The target is valyl-tRNA synthetase from Pseudomonas, possibly a single domain of it.

Target sequence: MRNIRIALISFGVAGLAMSAQARELMPNDRYMCSWGAGTAARAQELKLAGVSLYAARQKIHSYKFSKSWMRMMAMGITEQTYDSPTRFKPEAVRQSFYNDCVKYKLARK

Starting antibody Fv, numbered sequentially along each chain: VH: QVQLVQSGAEVKKPGASVKVSCETSGYTFARFPISWVRQAPGHGLEWMGWIWPIINRTNYAQKLQGRVTMTTDTSTSTAYMELRSLRSDDTAVYYCARGDDDDMGFAYWGQGTLVTVSS VL: DIQMTQSPSSVSASVGDRVTITCRASQGISNELAWFQHKPGKAPKLLIYAASSLQSGVPSRFSGSGSGTDFTLTISSLQPEDFATYYCQQYYDLSITFGQGTRLEIK

This is the structural model for those sequences.
């Protein structure tokens, strides 16, 4: 579907580091929403499996992100997921995050 | 071009609240967090917190927890910072700031809002 | 929170001098550190991001180095307009923190 096409854009390849063109290929609203939704689902999986928030944060700190916003977004989403009292299935969390993210982007001024 | 424009100076009495606005333009408002930073006379820069609309998350400096609320209005691309139970040592210039598209170092700053708290 | 400690607290130097300011983090922050110049009555100005990357429009006499816990801002040849207070900032953690500042005075 459309999201799969956006999610297949390799942001690691933007390490070719060209000017504004490389930057335009990296940030994409639908890619950010899809990536964030995947992060939320993964965080929910860890939460349901009984992994502590501390351990989840350590995993994120050990991962090498290509951009600082990705690590900050991963940290923020993970803390948000753990703060929620709900125990929805990870895929429900993924879909909810994605839908909210897209609605927010489309409501932009 | 990215622009952050803040509301005007305010004079408040101890115990009151203040709400400073930061109207943004030139970028997709929700994509990155807006931070608030203040500087009291004779002091260094103090980060107060950030709000990141796309992940529906706020994070406040520990010293201000319970006294500060950060909100946004997406329809006007405006961020707000409210500080309650004001004390004289809250007298400061308050800034909104955000990182660049690729990095979270604060590349863009509002012009600053002086808040004076006096009896 | 990650504490950022700057050194020295103030420095007095002459035009043309090489000036070095250091910043130490209480834990590893990789390269997620920025340097700011702040003059009275103005918003802070970003000089360096990602520890060593020069912000667009900043003079090349400014440079940054370091990784992990120890970071350095260097001004290779001090100019009169460099009189300011300099701050480091970590953005490794969600709770962002600044160093306490280094005041640079020109003799």
């Amino acid at each position: 579907m459309r999201n799969i096409r956006i999610a297949l854009i390799s942001f690691g390849v933007a390490g070719l580091a060209m000017s504004a063109q490389a930057r335009e290929l990296m940030p994409n609203d639908r890619y950010m929403c899809s990536w964030g939704a995947g992060t939320a689902a993964r965080a929910q999986e860890l939460k349901l499996a009984g992994v502590s928030l501390y351990a989840a944060r350590q995993k994120i700190h050990s991962y090498k992100f290509s951009k600082s916003w990705m690590r900050m977004m991963a940290m923020g989403i993970t803390e948000q997921t753990y703060d929620s009292p709900t125990r929805f299935k990870p895929e429900a969390v993924r879909q909810s995050f994605y839908n909210d993210c897209v609605k927010y982007k489309l409501a932009r001024k | 071009q990215v622009q952050l424009v803040q509301s005007g100076a305010e004079v408040k009495k101890p115990g009151a609240s203040v709400k400073v606005s930061c109207e943004t333009s030139g970028y997709t408002f929700a994509r990155f967090p807006i931070s608030w930073v203040r500087q009291a006379p004779g002091h260094g820069l103090e980060w107060m917190g950030w709000i990141w609309p796309i992940i529906n998350r706020t994070n406040y400096a520990q010293k201000l927890q319970g006294r500060v609320t950060m909100t946004t209005d997406t329809s006007t691309s405006t961020a707000y910072m409210e500080l309650r139970s004001l004390r004289s040592d809250d007298t400061a210039v308050y800034y909104c700031a955000r990182g660049d598209d690729d990095d979270m170092g604060f590349a863009y700053w509002g012009q600053g809002t002086l808040v004076t708290v006096s009896s | 929170d990650i504490q950022m400690t700057q050194s020295p607290s103030s420095v007095s130097a002459s035009v043309g001098d090489r000036v070095t300011i250091t910043c130490r983090a209480s834990q590893g922050i990789s390269n997620e550190l920025a340097w700011f110049q702040h003059k009275p009555g103005k918003a802070p100005k970003l000089l360096i991001y990602a520890a060593s990357s020069l912000q667009s429009g900043v003079p090349s006499r400014f440079s940054g180095s370091g990784s992990g816990t120890d970071f350095t801002l260097t001004i290779s040849s001090l100019q009169p307009e460099d009189f300011a207070t300099y701050y480091c900032q970590q953005y490794y953690d969600l709770s962002i923190t600044f160093g306490q500042g280094t005041r640079l005075e020109i003799k």

All structures and binding changes described here are computational predictions, not experimental observations.

## Step 1: heavy T28N

Heavy T28N, in CDR-H1, is expected to leave affinity about the same. Heavy Thr28 only grazes target Lys105 and Arg108, whereas the asparagine forms a hydrogen bond with target Asp29. A polar contact at the edge of an interface competes with water, which may explain why this one brings no clear benefit. The starting design remains the parent sequence.

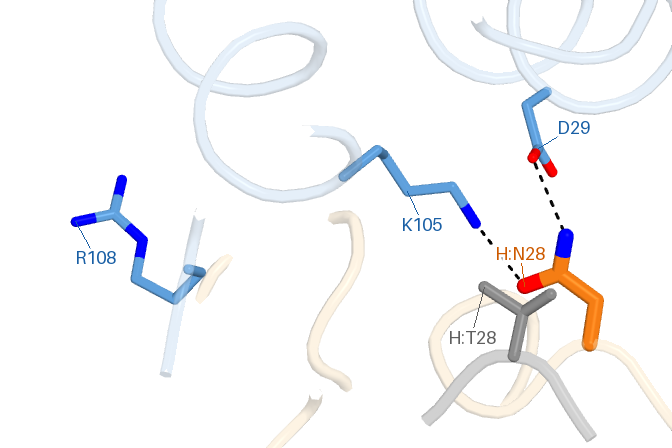
Heavy T28N with target Asp29, Lys105 and Arg108, showing the old side chain in gray, the new one in orange and target residues in blue. These views use one predicted model apiece and draw its polar contacts as dashes; only those that persist from model to model count as bonds in the text.

## Step 2: heavy F32L

Heavy F32L, also in CDR-H1, outperforms the parent sequence in silico. The phenylalanine has no stable contact with the target, but the leucine packs against target Trp69. Meanwhile, heavy Asp102 loses its packing against target Lys67. The smaller, branched side chain probably fits beside the tryptophan more readily than a rigid ring does. The change is carried forward.

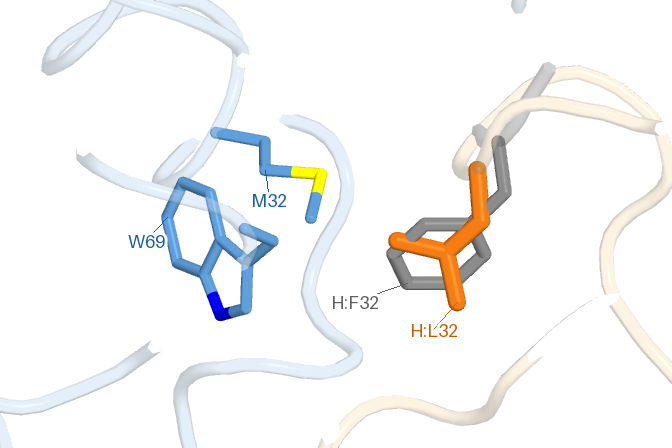
Heavy F32L with target Met32 and Trp69.

## Step 3: light Y92F

Light Y92F, in CDR-L3, is expected to enhance affinity. Both aromatic rings rest against target His61 and Arg71, although the backbone hydrogen bond from this position to Arg71 disappears. The contacts alone do not explain the gain. One possibility is that the ring supplies the useful packing, while the tyrosine hydroxyl is costly to remove from water. Light Phe92 joins the parent sequence.

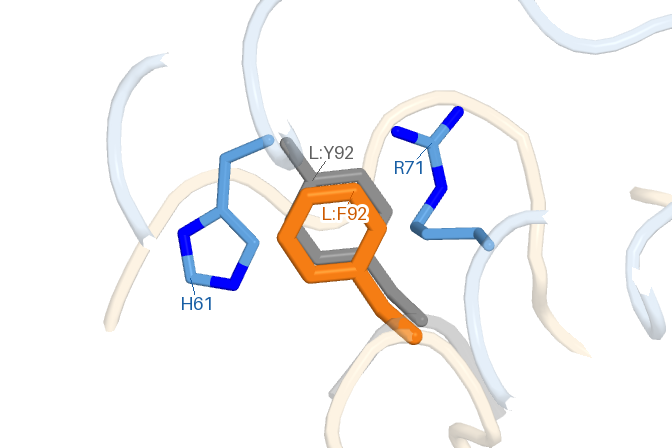
Light Y92F with target His61 and Arg71.

## Step 4: heavy D102Y

With heavy D102Y, in CDR-H3, the design underperforms in silico. Heavy Asp102 forms a salt bridge with target Lys67, a loop residue that the tyrosine hardly reaches. The loss of this charge pair is the likely cause, since the larger ring finds no substantial packing in exchange. The aspartate is retained.

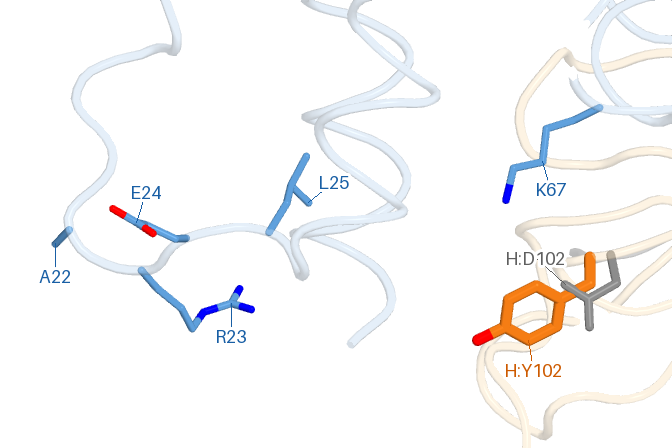
Heavy D102Y with target Ala22, Arg23, Glu24, Leu25 and Lys67.

## Step 5: heavy D103L

Heavy D103L, at the next position in CDR-H3, is expected to reduce affinity sharply. Aspartate and leucine each make only marginal contact with target Ser68, and the other difference is new packing between heavy Arg57 and target Gln80. Neither accounts for so large a loss. The aspartate may support the loop's conformation, or leucine may be poorly suited to a site with little to bury it. The change is discarded.

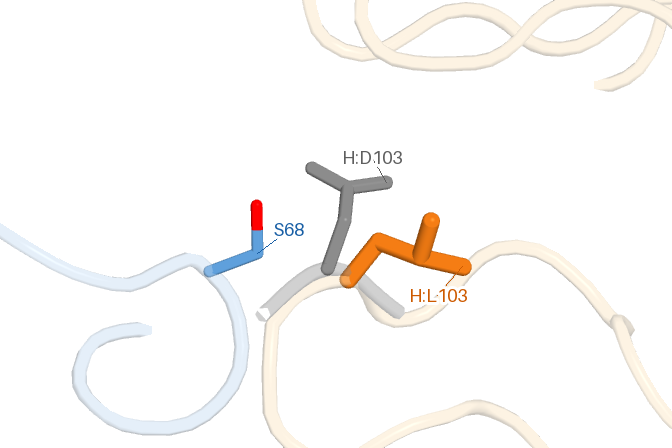
Heavy D103L with target Ser68.

## Step 6: heavy R57K

In CDR-H2, heavy R57K is expected to enhance affinity. Like the arginine, the lysine packs against target Gly76 and forms a salt bridge with target Glu79. The difference appears in its neighbors, as heavy Ile55 and Asn56 gain backbone hydrogen bonds to target Gln80. The slimmer side chain may let the loop settle against the target helix while preserving the charge pair. The parent sequence now includes heavy Lys57.

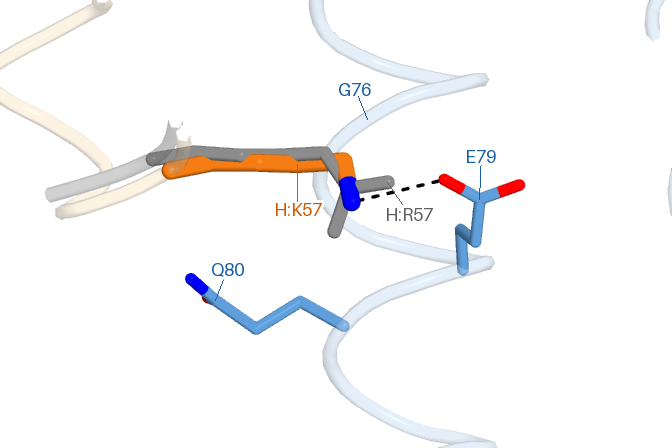
Heavy R57K with target Gly76, Glu79 and Gln80.

## Step 7: heavy W52M

Heavy W52M, in CDR-H2, underperforms in silico by a wide margin. The tryptophan lies against both target Met72 and Met73, while the methionine keeps only Met73. Other contacts also give way: heavy Arg31 loses its salt bridge with target Asp29, heavy Ile54 leaves target Cys33, and heavy Asn56 loses its backbone hydrogen bond to target Gln80.

New packing by heavy Ile54 on target Met73 and Tyr104, and by light Glu32 on target Arg71, does not compensate. The broad, rigid indole appears both to cover the methionine patch and to hold the surrounding residues in place. Heavy Trp52 stays.

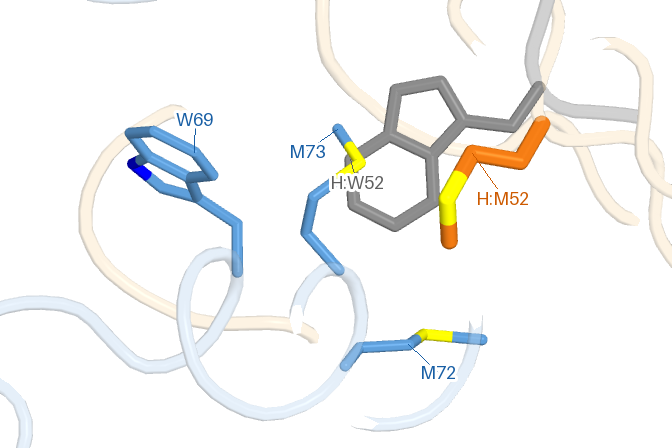
Heavy W52M with target Trp69, Met72 and Met73.

## Step 8: light Y91I and F92V

Together, light Y91I and F92V in CDR-L3 are expected to reduce affinity substantially. Light Tyr91 packs against target Ser68, whereas the isoleucine merely brushes target Met72. Light Val92 keeps the contact with target Arg71 but loses the one with His61. These shorter, beta-branched side chains probably cannot span the surface covered by the aromatic rings, though the loss cannot be assigned to either change alone. Neither is adopted.

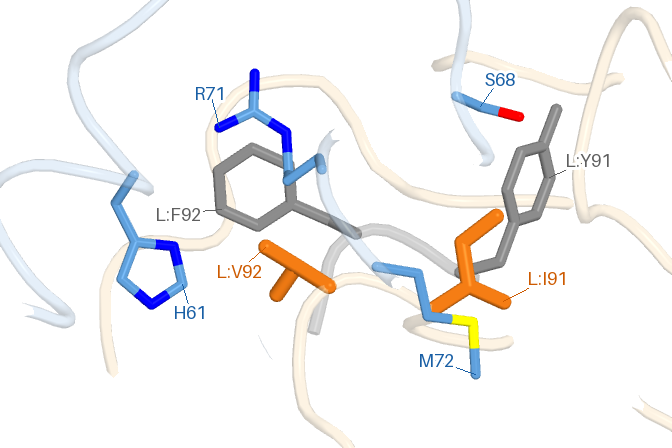
Light Y91I and F92V with target His61, Ser68, Arg71 and Met72.

## Step 9: heavy D103L

Heavy D103L, now made in a parent sequence containing heavy Lys57, underperforms in silico. Contact with target Ser68 is again minimal for both residues. Light Asp93 gains a salt bridge with target Arg57, and light Glu32 stops packing against target Ser68. The penalty is smaller than in step 5, but its recurrence suggests that heavy Asp103 has a role its direct contacts do not reveal. The parent sequence is unchanged.

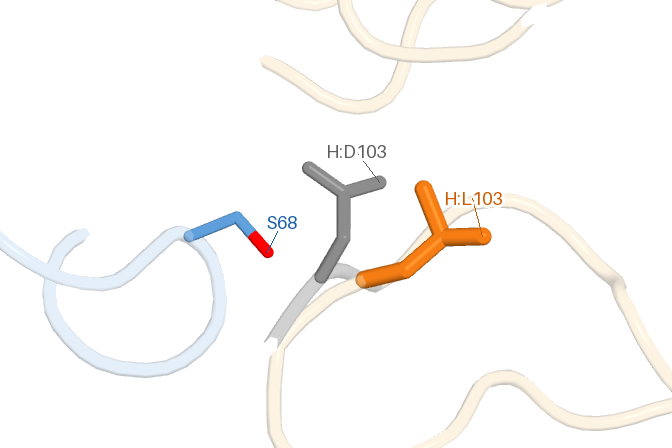
Heavy D103L with target Ser68.

## Step 10: heavy P53L and I54L

The CDR-H2 pair heavy P53L and I54L outperforms the parent sequence in silico. Heavy Leu53 packs against target Tyr104, as the proline does. Heavy Leu54 keeps the isoleucine's contacts with target Cys33, Cys101 and Lys105, and also reaches target Met32. The gain may reflect fuller coverage of this largely nonpolar patch, greater backbone freedom without the proline, or both. The individual contributions are unresolved, and both changes are carried forward.

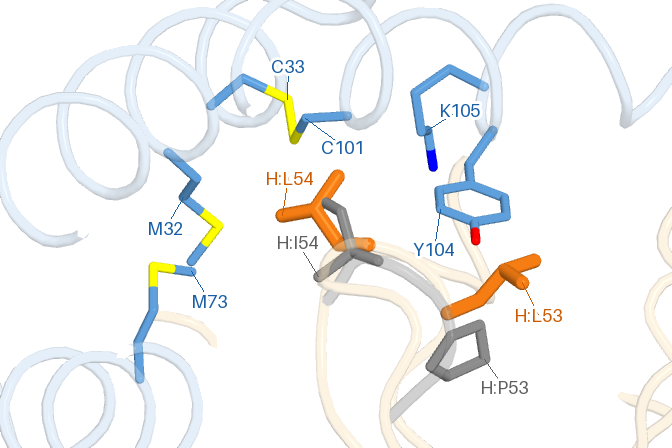
Heavy P53L and I54L with target Met32, Cys33, Met73, Cys101, Tyr104 and Lys105.

## Step 11: heavy A30W

No clear change in affinity is expected from heavy A30W in CDR-H1. The alanine sits just within reach of target Lys105, and the tryptophan instead packs against target Asp29. Heavy Leu32 regains a contact with target Trp69 that is absent in the current parent sequence, while heavy Leu54 loses target Cys33. These shifts may cancel, and an acidic side chain is an unpromising partner for a large hydrophobic ring. Heavy Ala30 is kept.

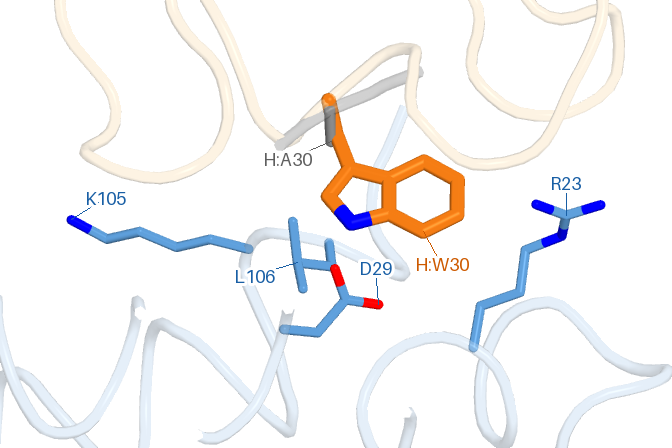
Heavy A30W with target Arg23, Asp29, Lys105 and Leu106.

## Step 12: heavy T28R

Heavy T28R, in CDR-H1, performs on a par with the parent sequence in silico. The threonine, which by now packs against target Lys105, gives way to an arginine that forms a salt bridge with target Asp29. Heavy Arg31 loses its packing against target Asn28. Because heavy Arg31 already pairs with target Asp29, a second positive charge there may add little. The change is not retained.

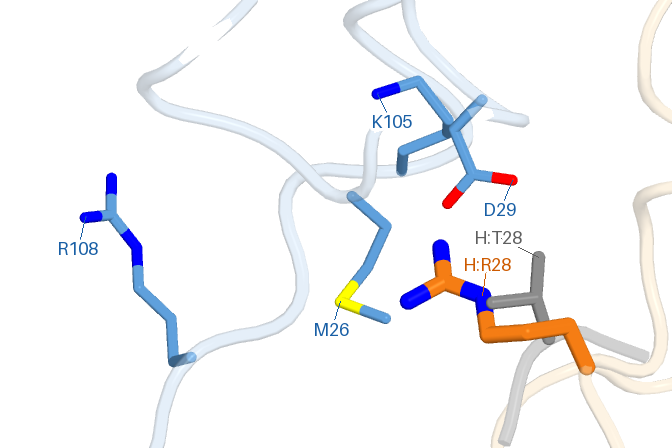
Heavy T28R with target Met26, Asp29, Lys105 and Arg108.

## Step 13: heavy K57Y

Heavy K57Y, in CDR-H2, is expected to reduce affinity. The tyrosine preserves packing against target Gly76 and Gln80, but replaces the salt bridge to target Glu79 with a hydrogen bond. Taken with step 6, this suggests that the site favors a positive charge, carried better by lysine than by arginine. The parent sequence keeps its lysine.

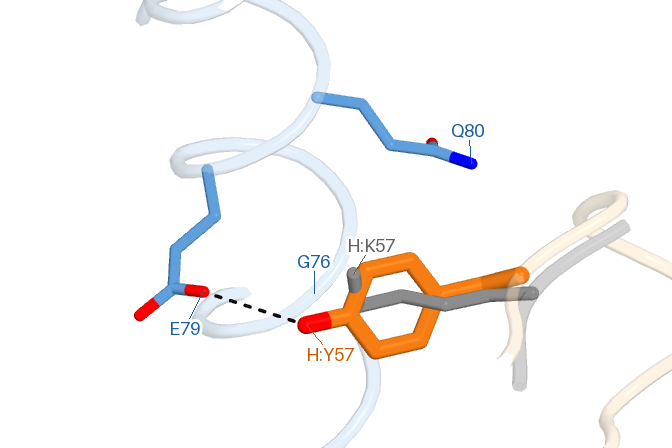
Heavy K57Y with target Gly76, Glu79 and Gln80.

## Step 14: heavy T28D

Predicted affinity is essentially unchanged by heavy T28D in CDR-H1. In place of the threonine's packing against target Lys105, the aspartate forms a salt bridge with it, but also lies near the like charge of target Asp29. Heavy Leu32 picks up target Trp69, while heavy Arg31 and Leu54 lose their packing on target Asn28 and Cys33, respectively. Attraction and repulsion may balance, although the similar results for asparagine and arginine point more simply to a tolerant position. Threonine remains.

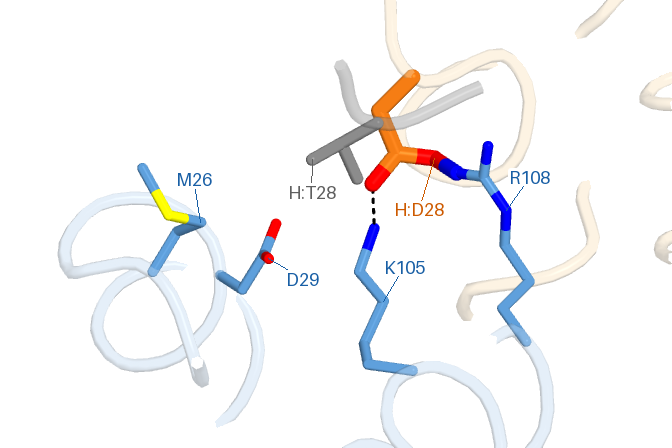
Heavy T28D with target Met26, Asp29, Lys105 and Arg108.

## Step 15: heavy D101E

Heavy D101E, in CDR-H3, roughly matches the parent sequence in silico. The aspartate forms a hydrogen bond with target Asn28, whereas the longer glutamate only skims target Asn28, Lys67 and Trp69. That hydrogen bond therefore seems to contribute little, at least when the negative charge is preserved. The change is not carried forward.

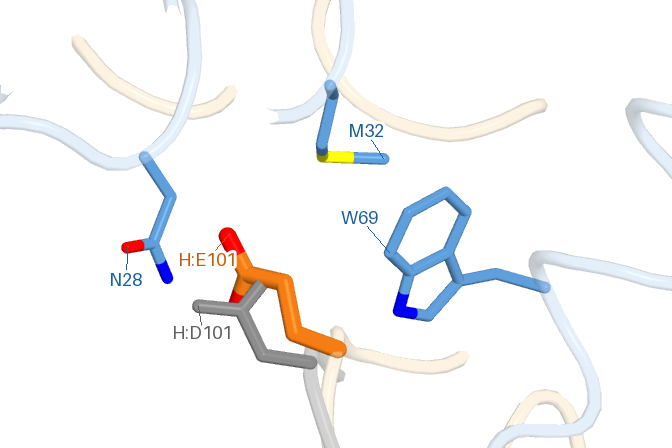
Heavy D101E with target Asn28, Met32 and Trp69.

## Final design

The best design overall is the one from step 10, which carries heavy F32L, P53L, I54L and R57K together with light Y92F. It far outperforms the starting design in silico, and its interface is predicted with confidence.

Final sequence: VH: QVQLVQSGAEVKKPGASVKVSCETSGYTFARLPISWVRQAPGHGLEWMGWIWLLINKTNYAQKLQGRVTMTTDTSTSTAYMELRSLRSDDTAVYYCARGDDDDMGFAYWGQGTLVTVSS VL: DIQMTQSPSSVSASVGDRVTITCRASQGISNELAWFQHKPGKAPKLLIYAASSLQSGVPSRFSGSGSGTDFTLTISSLQPEDFATYYCQQYFDLSITFGQGTRLEIK

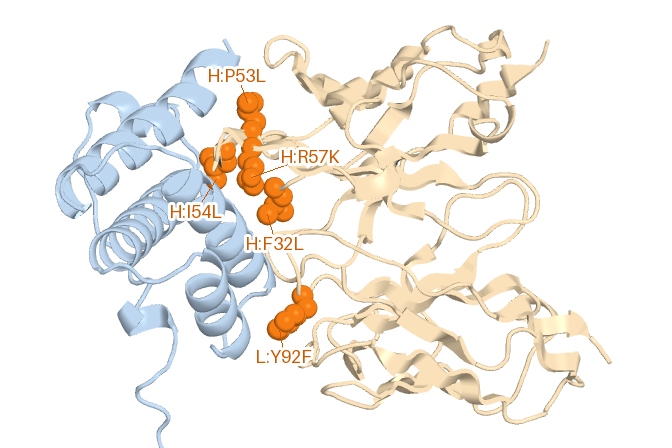
The final complex, with the target in pale blue, the binder in pale orange and the side chains that differ from the start as orange spheres.

## What the target wants from a binder

The predictions favor broad nonpolar coverage of the target's helices, much of it supplied by CDR-H2. A large aromatic side chain at heavy 52 covers target Met72 and Met73, with heavy Trp50, heavy Met104 and light Ile96 also contacting Met72. Leucines at heavy 53 and 54, favored as a pair, cover target Tyr104 and the patch around Met32, Cys33 and Cys101. Heavy Ile55 extends this packing to target Met73, Ile77 and Phe97. Leucine is preferred to phenylalanine at heavy 32, although its contact with target Trp69 is intermittent and absent from the final model. In CDR-L3, the predictions favor aromatic rings at light 91 and 92, with phenylalanine at 92 against target His61 and Arg71.

Around this packing, the favored design matches charges: heavy Lys57 with target Glu79, and heavy Asp102 with target Lys67. Heavy Arg31 with target Asp29 and light Glu32 with target Arg71 follow the same pattern, though neither binder position is varied here. Heavy 28, 30 and 101 tolerate the changes tried but gain nothing clear from them.

The predictions argue against replacing heavy Trp52 with methionine, shrinking both CDR-L3 aromatics together, or trading the salt bridges at heavy 57 and 102 for tyrosine. They also disfavor leucine at heavy 103, where aspartate is preferred despite making almost no contact with the target.